Designing a nanobody against Rpo5

The surface covered by the starting nanobody combines exposed tyrosines, a hydrophobic strand, a pair of arginines and a loop near the N-terminus. It belongs to Rpo5, a DNA-directed RNA polymerase subunit from Nitrosopumilus maritimus.

Target sequence: MATKKNQILVPDHIYVPKHEIISKTEAEEVLKKYNCKPTELPLIFVNDPAILGLGVKPGDMIKITRKSPTAGEGLYYRYVVEV

Starting nanobody: EVQLVESGGRLVRTGGSLRLSCAASGFTFILYTVGWFRQAPGKEREVVAAIEPFFGNTWHADSVKGRFTISRDNAKNTVYLQMNSLKPEDTAVYYCAATQFETFSEEYVKYWGQGTQVTVSS

Computed backbone of the complex, before any changes:
């Protein structure tokens, strides 16, 4: 069954971001920083093509690093959920 | 209770400018991708612009790129749409929307605002 996706968000400034599973300790620090439950974070499905090669499981947290040509790095966090 | 409340929609002339605001409450705003859809009479709702959490990368539809600018103020839990060089085809109800997912499309939106009418006259 094909999922209909009329429009997919692509940032105006695009570099291929690095996706990595972070440790339980680092994940707990992220949750403390934002004072939130894991399911309140930005989410990513376990079958998302961006993370398929990482061997992730639901409940893992992904750190996404996006570099800017103007010298900054952007850090994003997503919590892995089942489809 | 979760709320997204749009404001700022009104009648403006072609070539005019307008700023829309969307005030959010009841959820952790800084963790969501937020943005704007619009629906003109008799047309499907379409994505206009979106802004990601954290680093704040933006996306704008080709039809508005260079004319519209999305921004967010996380301290005020508010997202804005600055609309310049308005054209009659920009006439629509503009909806604020929020999602936890990277894809900013209708099927992934978790919270919708009620909409604000923008009318661009010649």
């Amino acid at each position: 069954m094909a999922t209909k996706k009329n429009q997919i968000l692509v940032p105006d400034h695009i570099y291929v971001p690095k996706h990595e599973i972070i440790s339980k300790t680092e994940a707990e620090e992220v949750l403390k920083k934002y004072n939130c439950k894991p399911t309140e974070l930005p989410l990513i499905f376990v079958n998302d093509p961006a993370i398929l090669g990482l061997g992730v499981k639901p409940g893992d947290m992904i750190k996404i690093t996006r570099k800017s040509p103007t010298a900054g790095e952007g850090l994003y966090y997503r919590y892995v959920v089942e489809v | 209770e979760v709320q997204l409340v749009e404001s700022g929609g009104r009648l403006v002339r072609t070539g005019g400018s307008l700023r829309l605001s969307c005030a959010a409450s009841g959820f952790t705003f800084i963790l969501y991708t937020v943005g704007w859809f619009r629906q003109a009479p008799g047309k499907e709702r379409e994505v206009v612009a979106a802004i990601e959490p954290f680093f704040g990368n933006t996306w704008h539809a080709d039809s508005v790129k260079g004319r519209f600018t999305i921004s967010r103020d996380n301290a005020k839990n508010t997202v804005y749409l600055q609309m310049n060089s308005l054209k009659p085809e920009d006439t629509a109800v503009y909806y604020c929307a929020a999602t936890q997912f990277e894809t900013f499309s209708e099927e992934y939106v978790k919270y919708w605002g009620q909409g604000t009418q923008v009318t661009v006259s010649s």

Nothing here is measured in a laboratory: a computer model predicts every structure and judges every effect. Each candidate is compared with its parent, the best design so far. Target residues are labelled as such, and all others belong to the binder, whose binding loops are CDR1, CDR2 and CDR3.

1. Problem: Glu52 in CDR2 forms a salt bridge with target Arg66 and hydrogen-bonds to target Tyr76, while Ser105 in CDR3 grazes target Gln7. What does Glu52Trp+Ser105Thr do? Solution: The candidate is a poorer predicted binder and is dropped. It cannot be placed reliably, but a bulky, neutral tryptophan plausibly suits the arginine less than a carboxylate does.

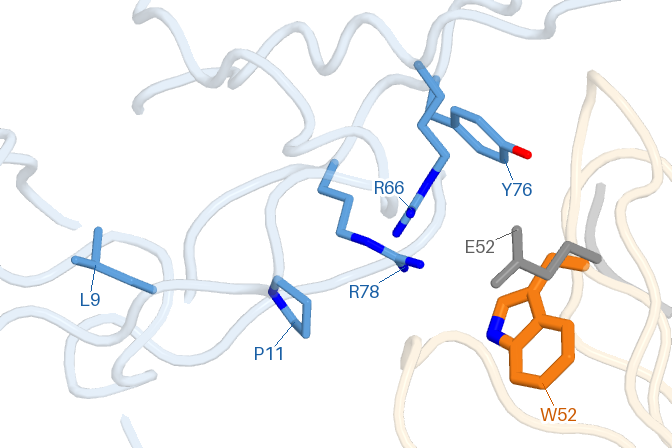
Glu52Trp near target Arg66 and Tyr76, with the old side chain gray, the new one orange and target residues blue. Here and below, any dashes link polar atoms that lie close in one sampled model; the text follows the consensus of the predictions, so the two can differ.

2. Problem: In CDR2, Pro53 lightly touches target Pro42 and Tyr76, and Asn57 rests on target Pro11 and hydrogen-bonds to target Tyr76. How does Pro53Ser+Asn57Asp fare? Solution: The pair is predicted to be harmless, and the parent stays. No dependable structure emerges to explain why.

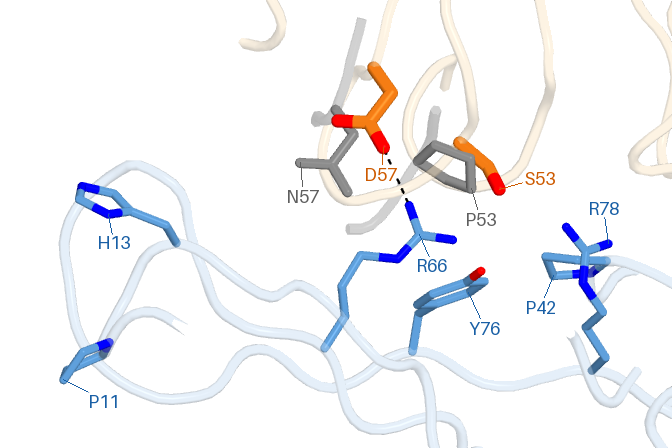
Pro53Ser+Asn57Asp with target Pro11, Pro42, Arg66 and Tyr76.

3. Problem: Thr33 in CDR1 brushes target Leu9, and Phe54 in CDR2 lies against target Tyr34, Pro42, Tyr76 and Tyr77. What follows from Thr33Ala+Phe54Ser? Solution: The predicted effect is negative, so neither is kept. Uncompensated loss of aromatic packing may contribute, although the binder's placement is uncertain.

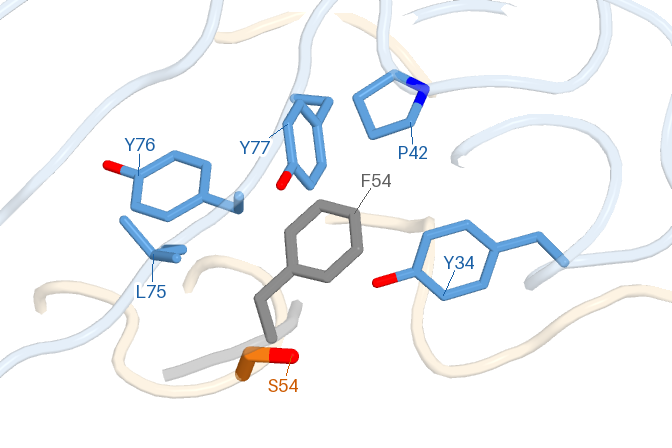
Phe54Ser with target Tyr34, Pro42, Tyr76 and Tyr77.

4. Problem: Phe54Gly+Phe101Ala removes that same ring and a CDR3 ring that covers target Leu43 and Phe45. What happens? Solution: This is predicted to be harmful and is discarded. There is no trustworthy pose, but stripping two hydrophobic contacts at once is a plausible cause.

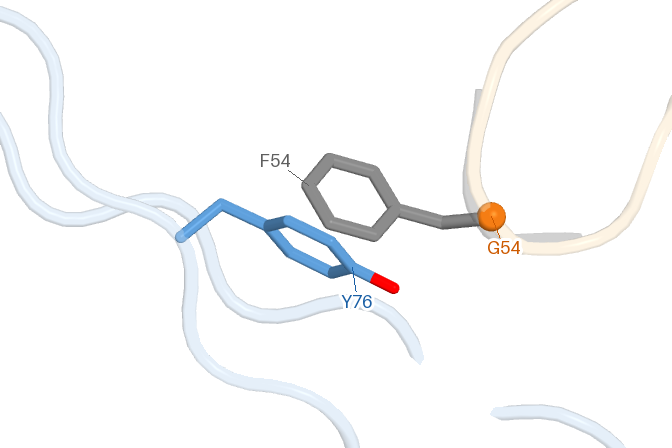
Phe54Gly near target Tyr76, with the old binder laid onto the new pose.

5. Problem: Asn57 contacts target Pro11 and Tyr76, while Glu102 in CDR3 skims target Leu9, Arg66 and Arg78. What about Asn57Gln+Glu102Trp? Solution: It is a slightly poorer predicted binder, and the parent stands. The larger side chains may fit less easily, but the geometry is too uncertain to tell.

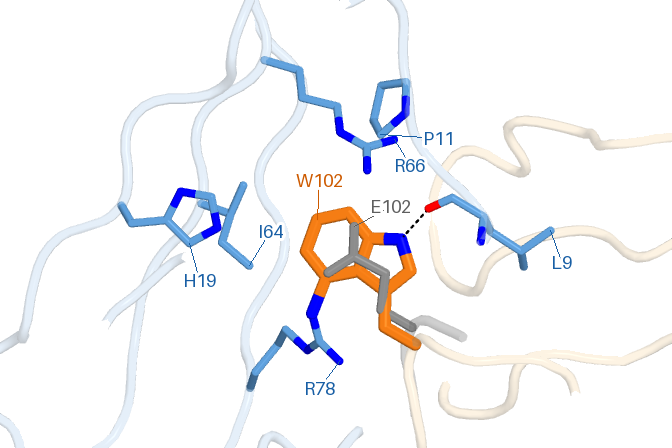
Glu102Trp with target Leu9, Arg66 and Arg78.

6. Problem: Ser105 only just reaches target Gln7. Does Ser105Thr matter alone? Solution: The predicted effect is neutral, and it is not adopted. Thr105 has no stable partner, and as the binder shifts, Phe104 leaves target Leu9 and Tyr108 leaves target Phe45. The result points to Glu52Trp as the likely liability in candidate 1.

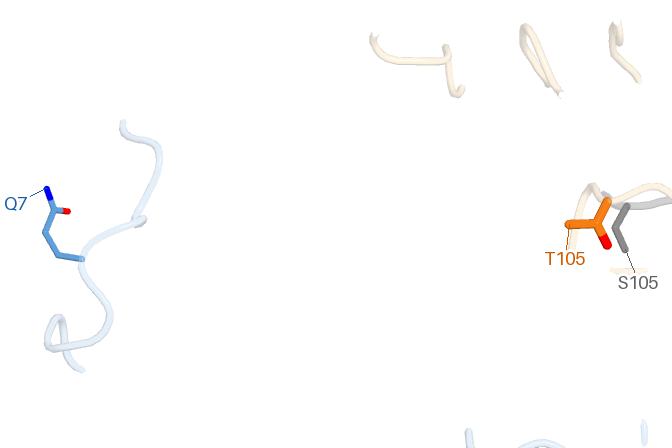
Ser105Thr beside target Gln7.

7. Problem: Phe54 sits among the target's tyrosines, and Thr103 in CDR3 touches target Ile8. What comes of Phe54Gly+Thr103Tyr? Solution: The candidate is a better predicted binder and becomes the parent. Gly54 scarcely meets target Tyr76, while Tyr103 lies against target Gln7 and Leu9. The binder resettles, and Phe55 gains packing against target Arg66 and a backbone hydrogen bond to target Tyr76. These contacts may outweigh the lost ring, though neither mutation can be credited alone.

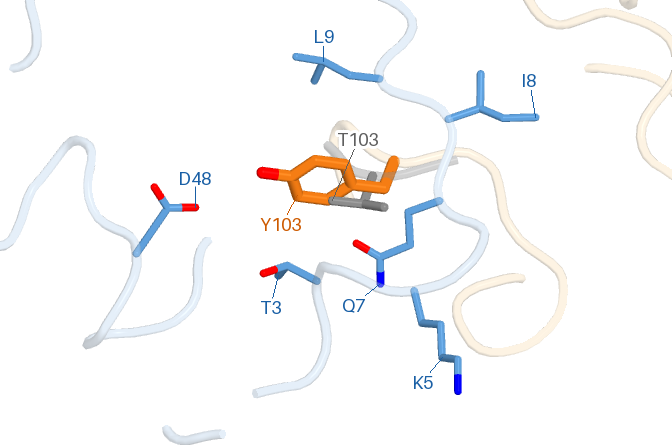
Thr103Tyr with target Gln7, Ile8 and Leu9.

8. Problem: Phe55 in CDR2 now spreads over target Arg66, Lys67, Ser68, Ala71 and Gly74, and Phe101 covers target Leu43 and Phe45. How does Phe55His+Phe101Met compare? Solution: The predicted effect is negative, leaving the parent in place. In a shifted pose, Met101 keeps both partners, but His55 holds none steadily. The smaller, more polar ring probably suits this patch less well.

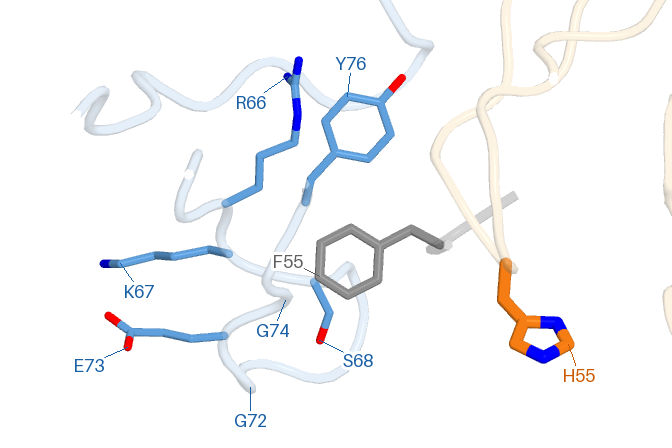
Phe55His with target Arg66, Lys67, Gly74 and Tyr76.

9. Problem: Tyr32 in CDR1 hydrogen-bonds to the backbone of target Glu40, and Trp59 in CDR2 leans on target Ile8. What does Tyr32Ile+Trp59Val change? Solution: Predicted binding stays about level, and the parent is retained. The binder moves, Ile32 has no lasting contact, and Val59 meets target Leu9 and Pro11. New packing may offset the lost bond.

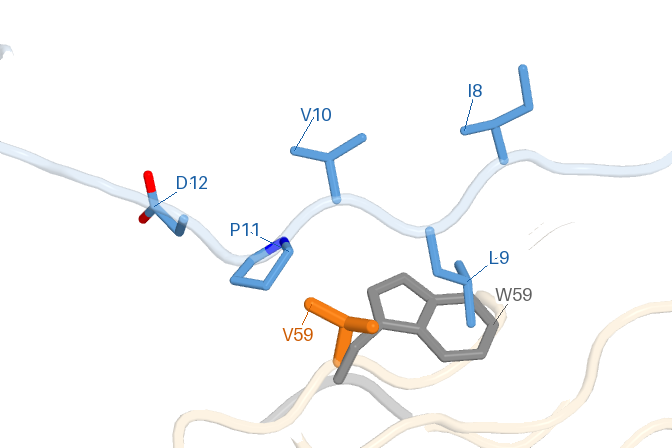
Trp59Val with target Ile8, Leu9 and Pro11.

10. Problem: Thr28 in CDR1 touches target Tyr34. Gln100 in CDR3 hydrogen-bonds to the backbone of target Thr39 and Leu41, while its own backbone bonds to target Leu43 and Arg78. What is the effect of Thr28Ile+Gln100Lys? Solution: It is predicted to be very harmful and is rejected. No reliable pose is found. A likely reason is that lysine cannot reproduce the amide's bonding geometry and brings a charge into a closely fitted site.

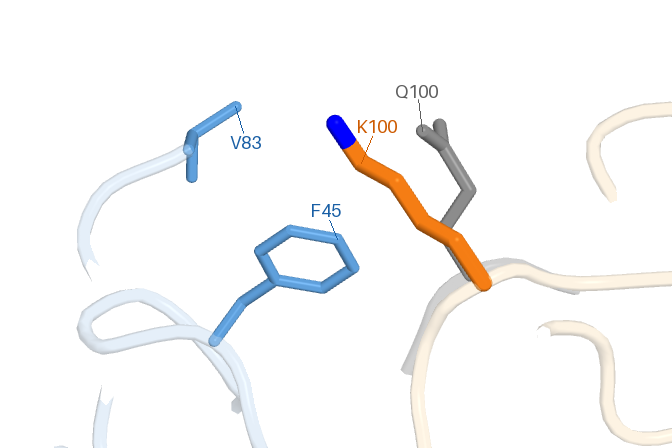
Gln100Lys with target Phe45 and Val83, the old binder overlaid on the new pose.

11. Problem: Gly54 hardly reaches target Tyr76, and Trp59 contacts target Ile8. Where does Gly54Ile+Trp59Leu lead? Solution: It gives a poorer predicted binder, which is set aside. Ile54 meets target Tyr76, and Leu59 meets target Leu9, Val10 and Pro11. However, the binder shifts, parting Phe55 from target Arg66 and Tyr32 from target Glu40, so the local gains seem to cost more elsewhere.

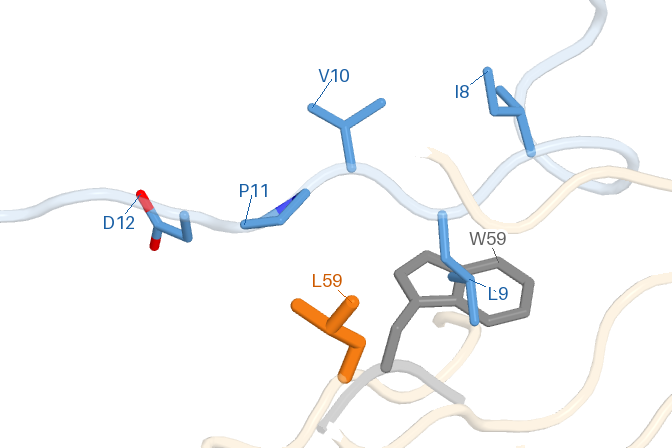
Trp59Leu with target Ile8, Leu9, Val10 and Pro11.

12. Problem: Leu31 in CDR1 nestles against target Tyr34 and Pro42. What does Leu31Phe do? Solution: The mutation is predicted to be helpful and is carried forward. Phe31 keeps both partners and adds target Glu40 and Leu41, suggesting that a broad ring fills this site more fully. Elsewhere, Phe101 reaches target Val81, although Tyr32 and Phe55 lose hydrogen bonds.

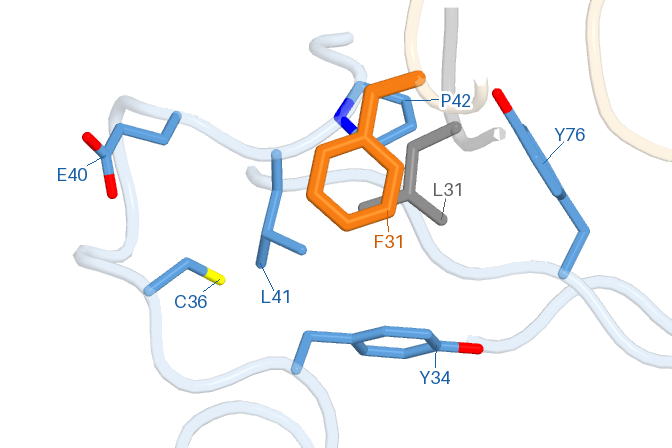
Leu31Phe with target Tyr34, Glu40, Leu41 and Pro42.

13. Problem: Phe101 covers target Leu43, Ile44, Phe45 and Val81. Glu102 touches target Leu9 and Pro11, pairs backbones with target Val10 and lies near the like charge of target Asp48. How does Phe101Ala+Glu102Pro fare? Solution: The pair is predicted to be harmless but is not kept. In an altered pose, Ala101 makes only glancing contacts and Pro102 rests on target Phe45. Relief of charge repulsion may balance the lost packing.

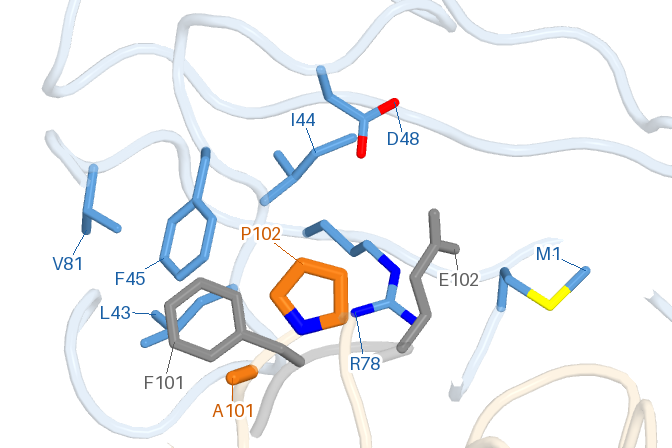
Phe101Ala+Glu102Pro with target Leu43, Phe45, Asp48 and Arg78.

14. Problem: Thr28 now has no stable partner, and Glu102 still lies by target Leu9, Pro11 and Asp48. What about Thr28Ile+Glu102Pro? Solution: The predicted effect is strongly positive, making this the parent. Ile28 brushes target Cys36 and Glu40, and Pro102 presses against target Arg78. Phe55 adds target Thr65 and Leu75, and Tyr103 hydrogen-bonds to the backbone of target Phe45. Proline may stiffen CDR3 and remove repulsion, this time with Phe101 intact, though its share is not isolated. Tolerance of Ile28 also implicates Gln100Lys in candidate 10.

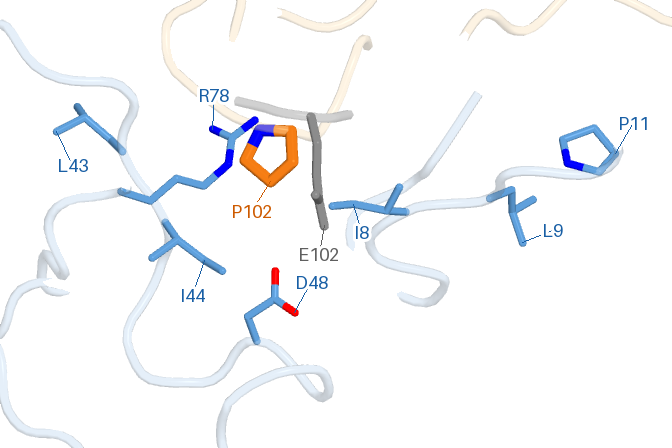
Glu102Pro with target Leu9, Asp48 and Arg78.

15. Problem: In CDR3, Pro102 contacts target Arg78 and Tyr108 contacts target Phe45. What results from Pro102Asp+Tyr108Val? Solution: The candidate is a poorer predicted binder and is dropped. Val108 still meets target Phe45. Asp102 gains a salt bridge with target Lys5 but sits near target Asp48, and Tyr103 loses its bond to the target backbone. Renewed repulsion and a looser loop are plausible causes.

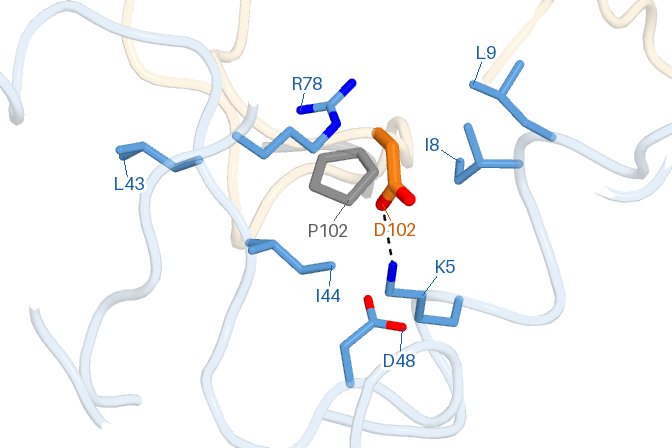
Pro102Asp with target Lys5, Asp48 and Arg78.

16. Problem: Phe31 lies among target Tyr34, Glu40, Leu41 and Pro42, with Tyr108 on target Phe45. How does Phe31Arg+Tyr108Gln compare? Solution: The predicted effect is strongly negative, and the parent stays. The binder cannot be positioned with confidence. Charged and polar replacements probably suit these packing sites badly, but their effects cannot be separated.

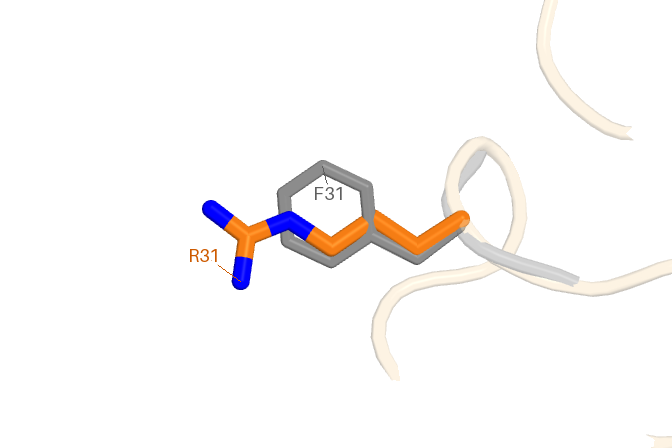
Phe31Arg with the old binder laid onto the new pose and no target residue near enough to draw.

17. Problem: Asn57 now touches target Val10 and hydrogen-bonds to target Arg66. What does Asn57Asp do alone? Solution: Predicted binding is essentially unchanged, so asparagine remains. Asp57 forms a salt bridge with target Arg66 as the binder shifts. The cost of taking water away from the charges may cancel their attraction.

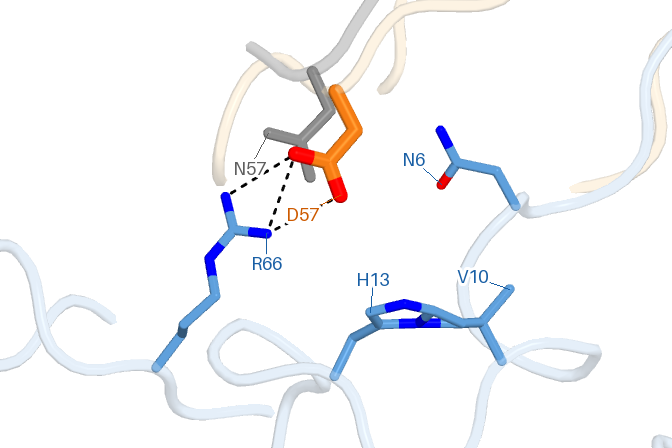
Asn57Asp with target Val10 and Arg66.

18. Problem: Phe101 spans target Leu43, Ile44, Phe45 and Val81, while Ser105 has no regular partner. What follows from Phe101Met+Ser105Met? Solution: Together they are predicted to be harmless, and the parent is unchanged. The pose moves, Met101 keeps all those partners except target Val81, and Met105 finds none. Methionine appears to be an adequate hydrophobic substitute for the ring.

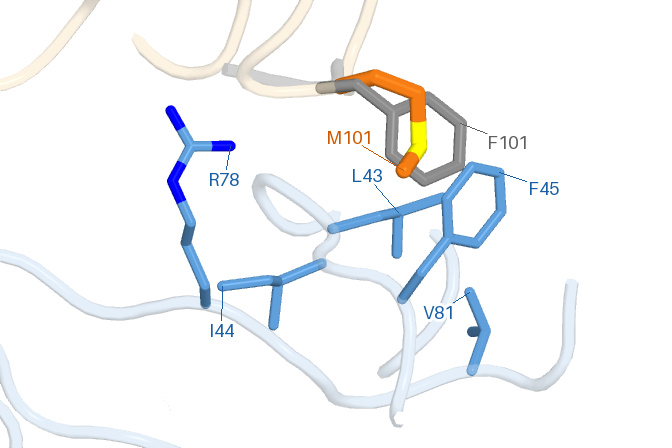
Phe101Met with target Leu43, Ile44, Phe45 and Val81.

19. Problem: Tyr103 touches target Gln7 and hydrogen-bonds to target Asp48 and the backbone of target Phe45, whose residue Tyr108 also contacts. What does Tyr103Arg+Tyr108Leu bring? Solution: The predicted effect is neutral, and neither is adopted. Arg103 lies along target Ile8 and Phe45, and Leu108 keeps target Phe45. Fresh packing, including Asn57 against target Pro11, may compensate for the missing hydrogen bonds.

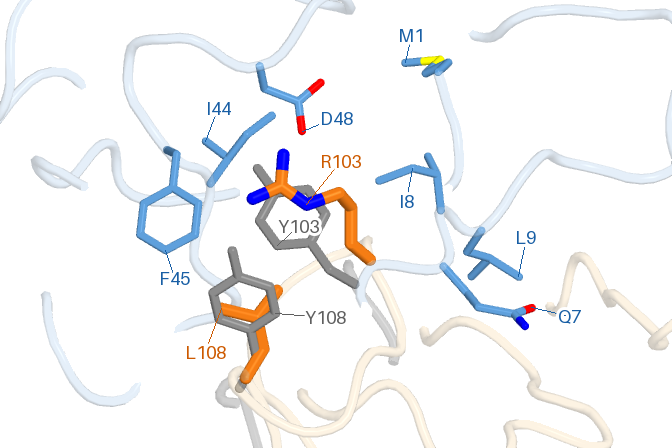
Tyr103Arg+Tyr108Leu with target Gln7, Ile8, Phe45 and Asp48.

The best design is candidate 14, carrying Thr28Ile+Leu31Phe+Phe54Gly+Glu102Pro+Thr103Tyr. It is a far better predicted binder than the starting nanobody.

Final sequence: EVQLVESGGRLVRTGGSLRLSCAASGFIFIFYTVGWFRQAPGKEREVVAAIEPGFGNTWHADSVKGRFTISRDNAKNTVYLQMNSLKPEDTAVYYCAATQFPYFSEEYVKYWGQGTQVTVSS

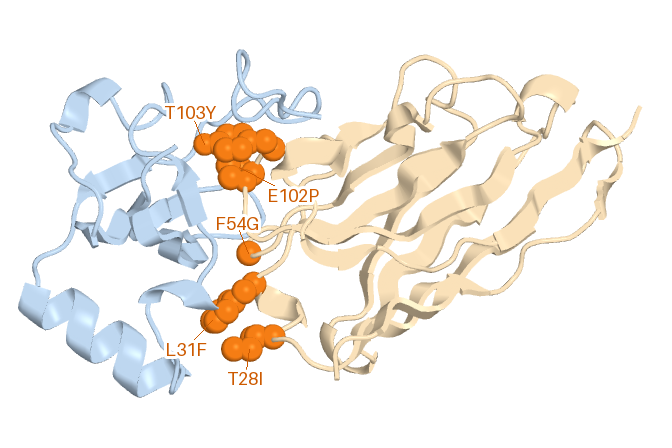
The final complex, with the target pale blue, the binder pale orange and side chains that differ from the start as orange spheres.

What, then, does Rpo5 want from a binder? The predictions favor phenylalanine at binder position 31, against target Tyr34 and Pro42, the only gain traced to a single mutation. They also favor phenylalanine at 55, across the target strands bearing Arg66 and Tyr76, and glutamine at 100, bonding to the target backbone from Thr39 to Leu43. A sizeable hydrophobic side chain at 101, phenylalanine or methionine, suits target Leu43 to Phe45. Proline at 102 and tyrosine at 103 complete this stretch, though each arrives with a companion mutation, Ile28 and Gly54 respectively.

There is latitude at binder position 57, where asparagine or aspartate can engage target Arg66, and at 103 and 108, where arginine and leucine together preserve packing against target Phe45. The predictions disfavor lysine at 100, arginine at 31, histidine at 55, tryptophan at 52 and an acid at 102 near target Asp48, all inferred from paired mutations. They also caution against judging a mutation by its new salt bridge or local packing alone, since contacts elsewhere can be lost in exchange.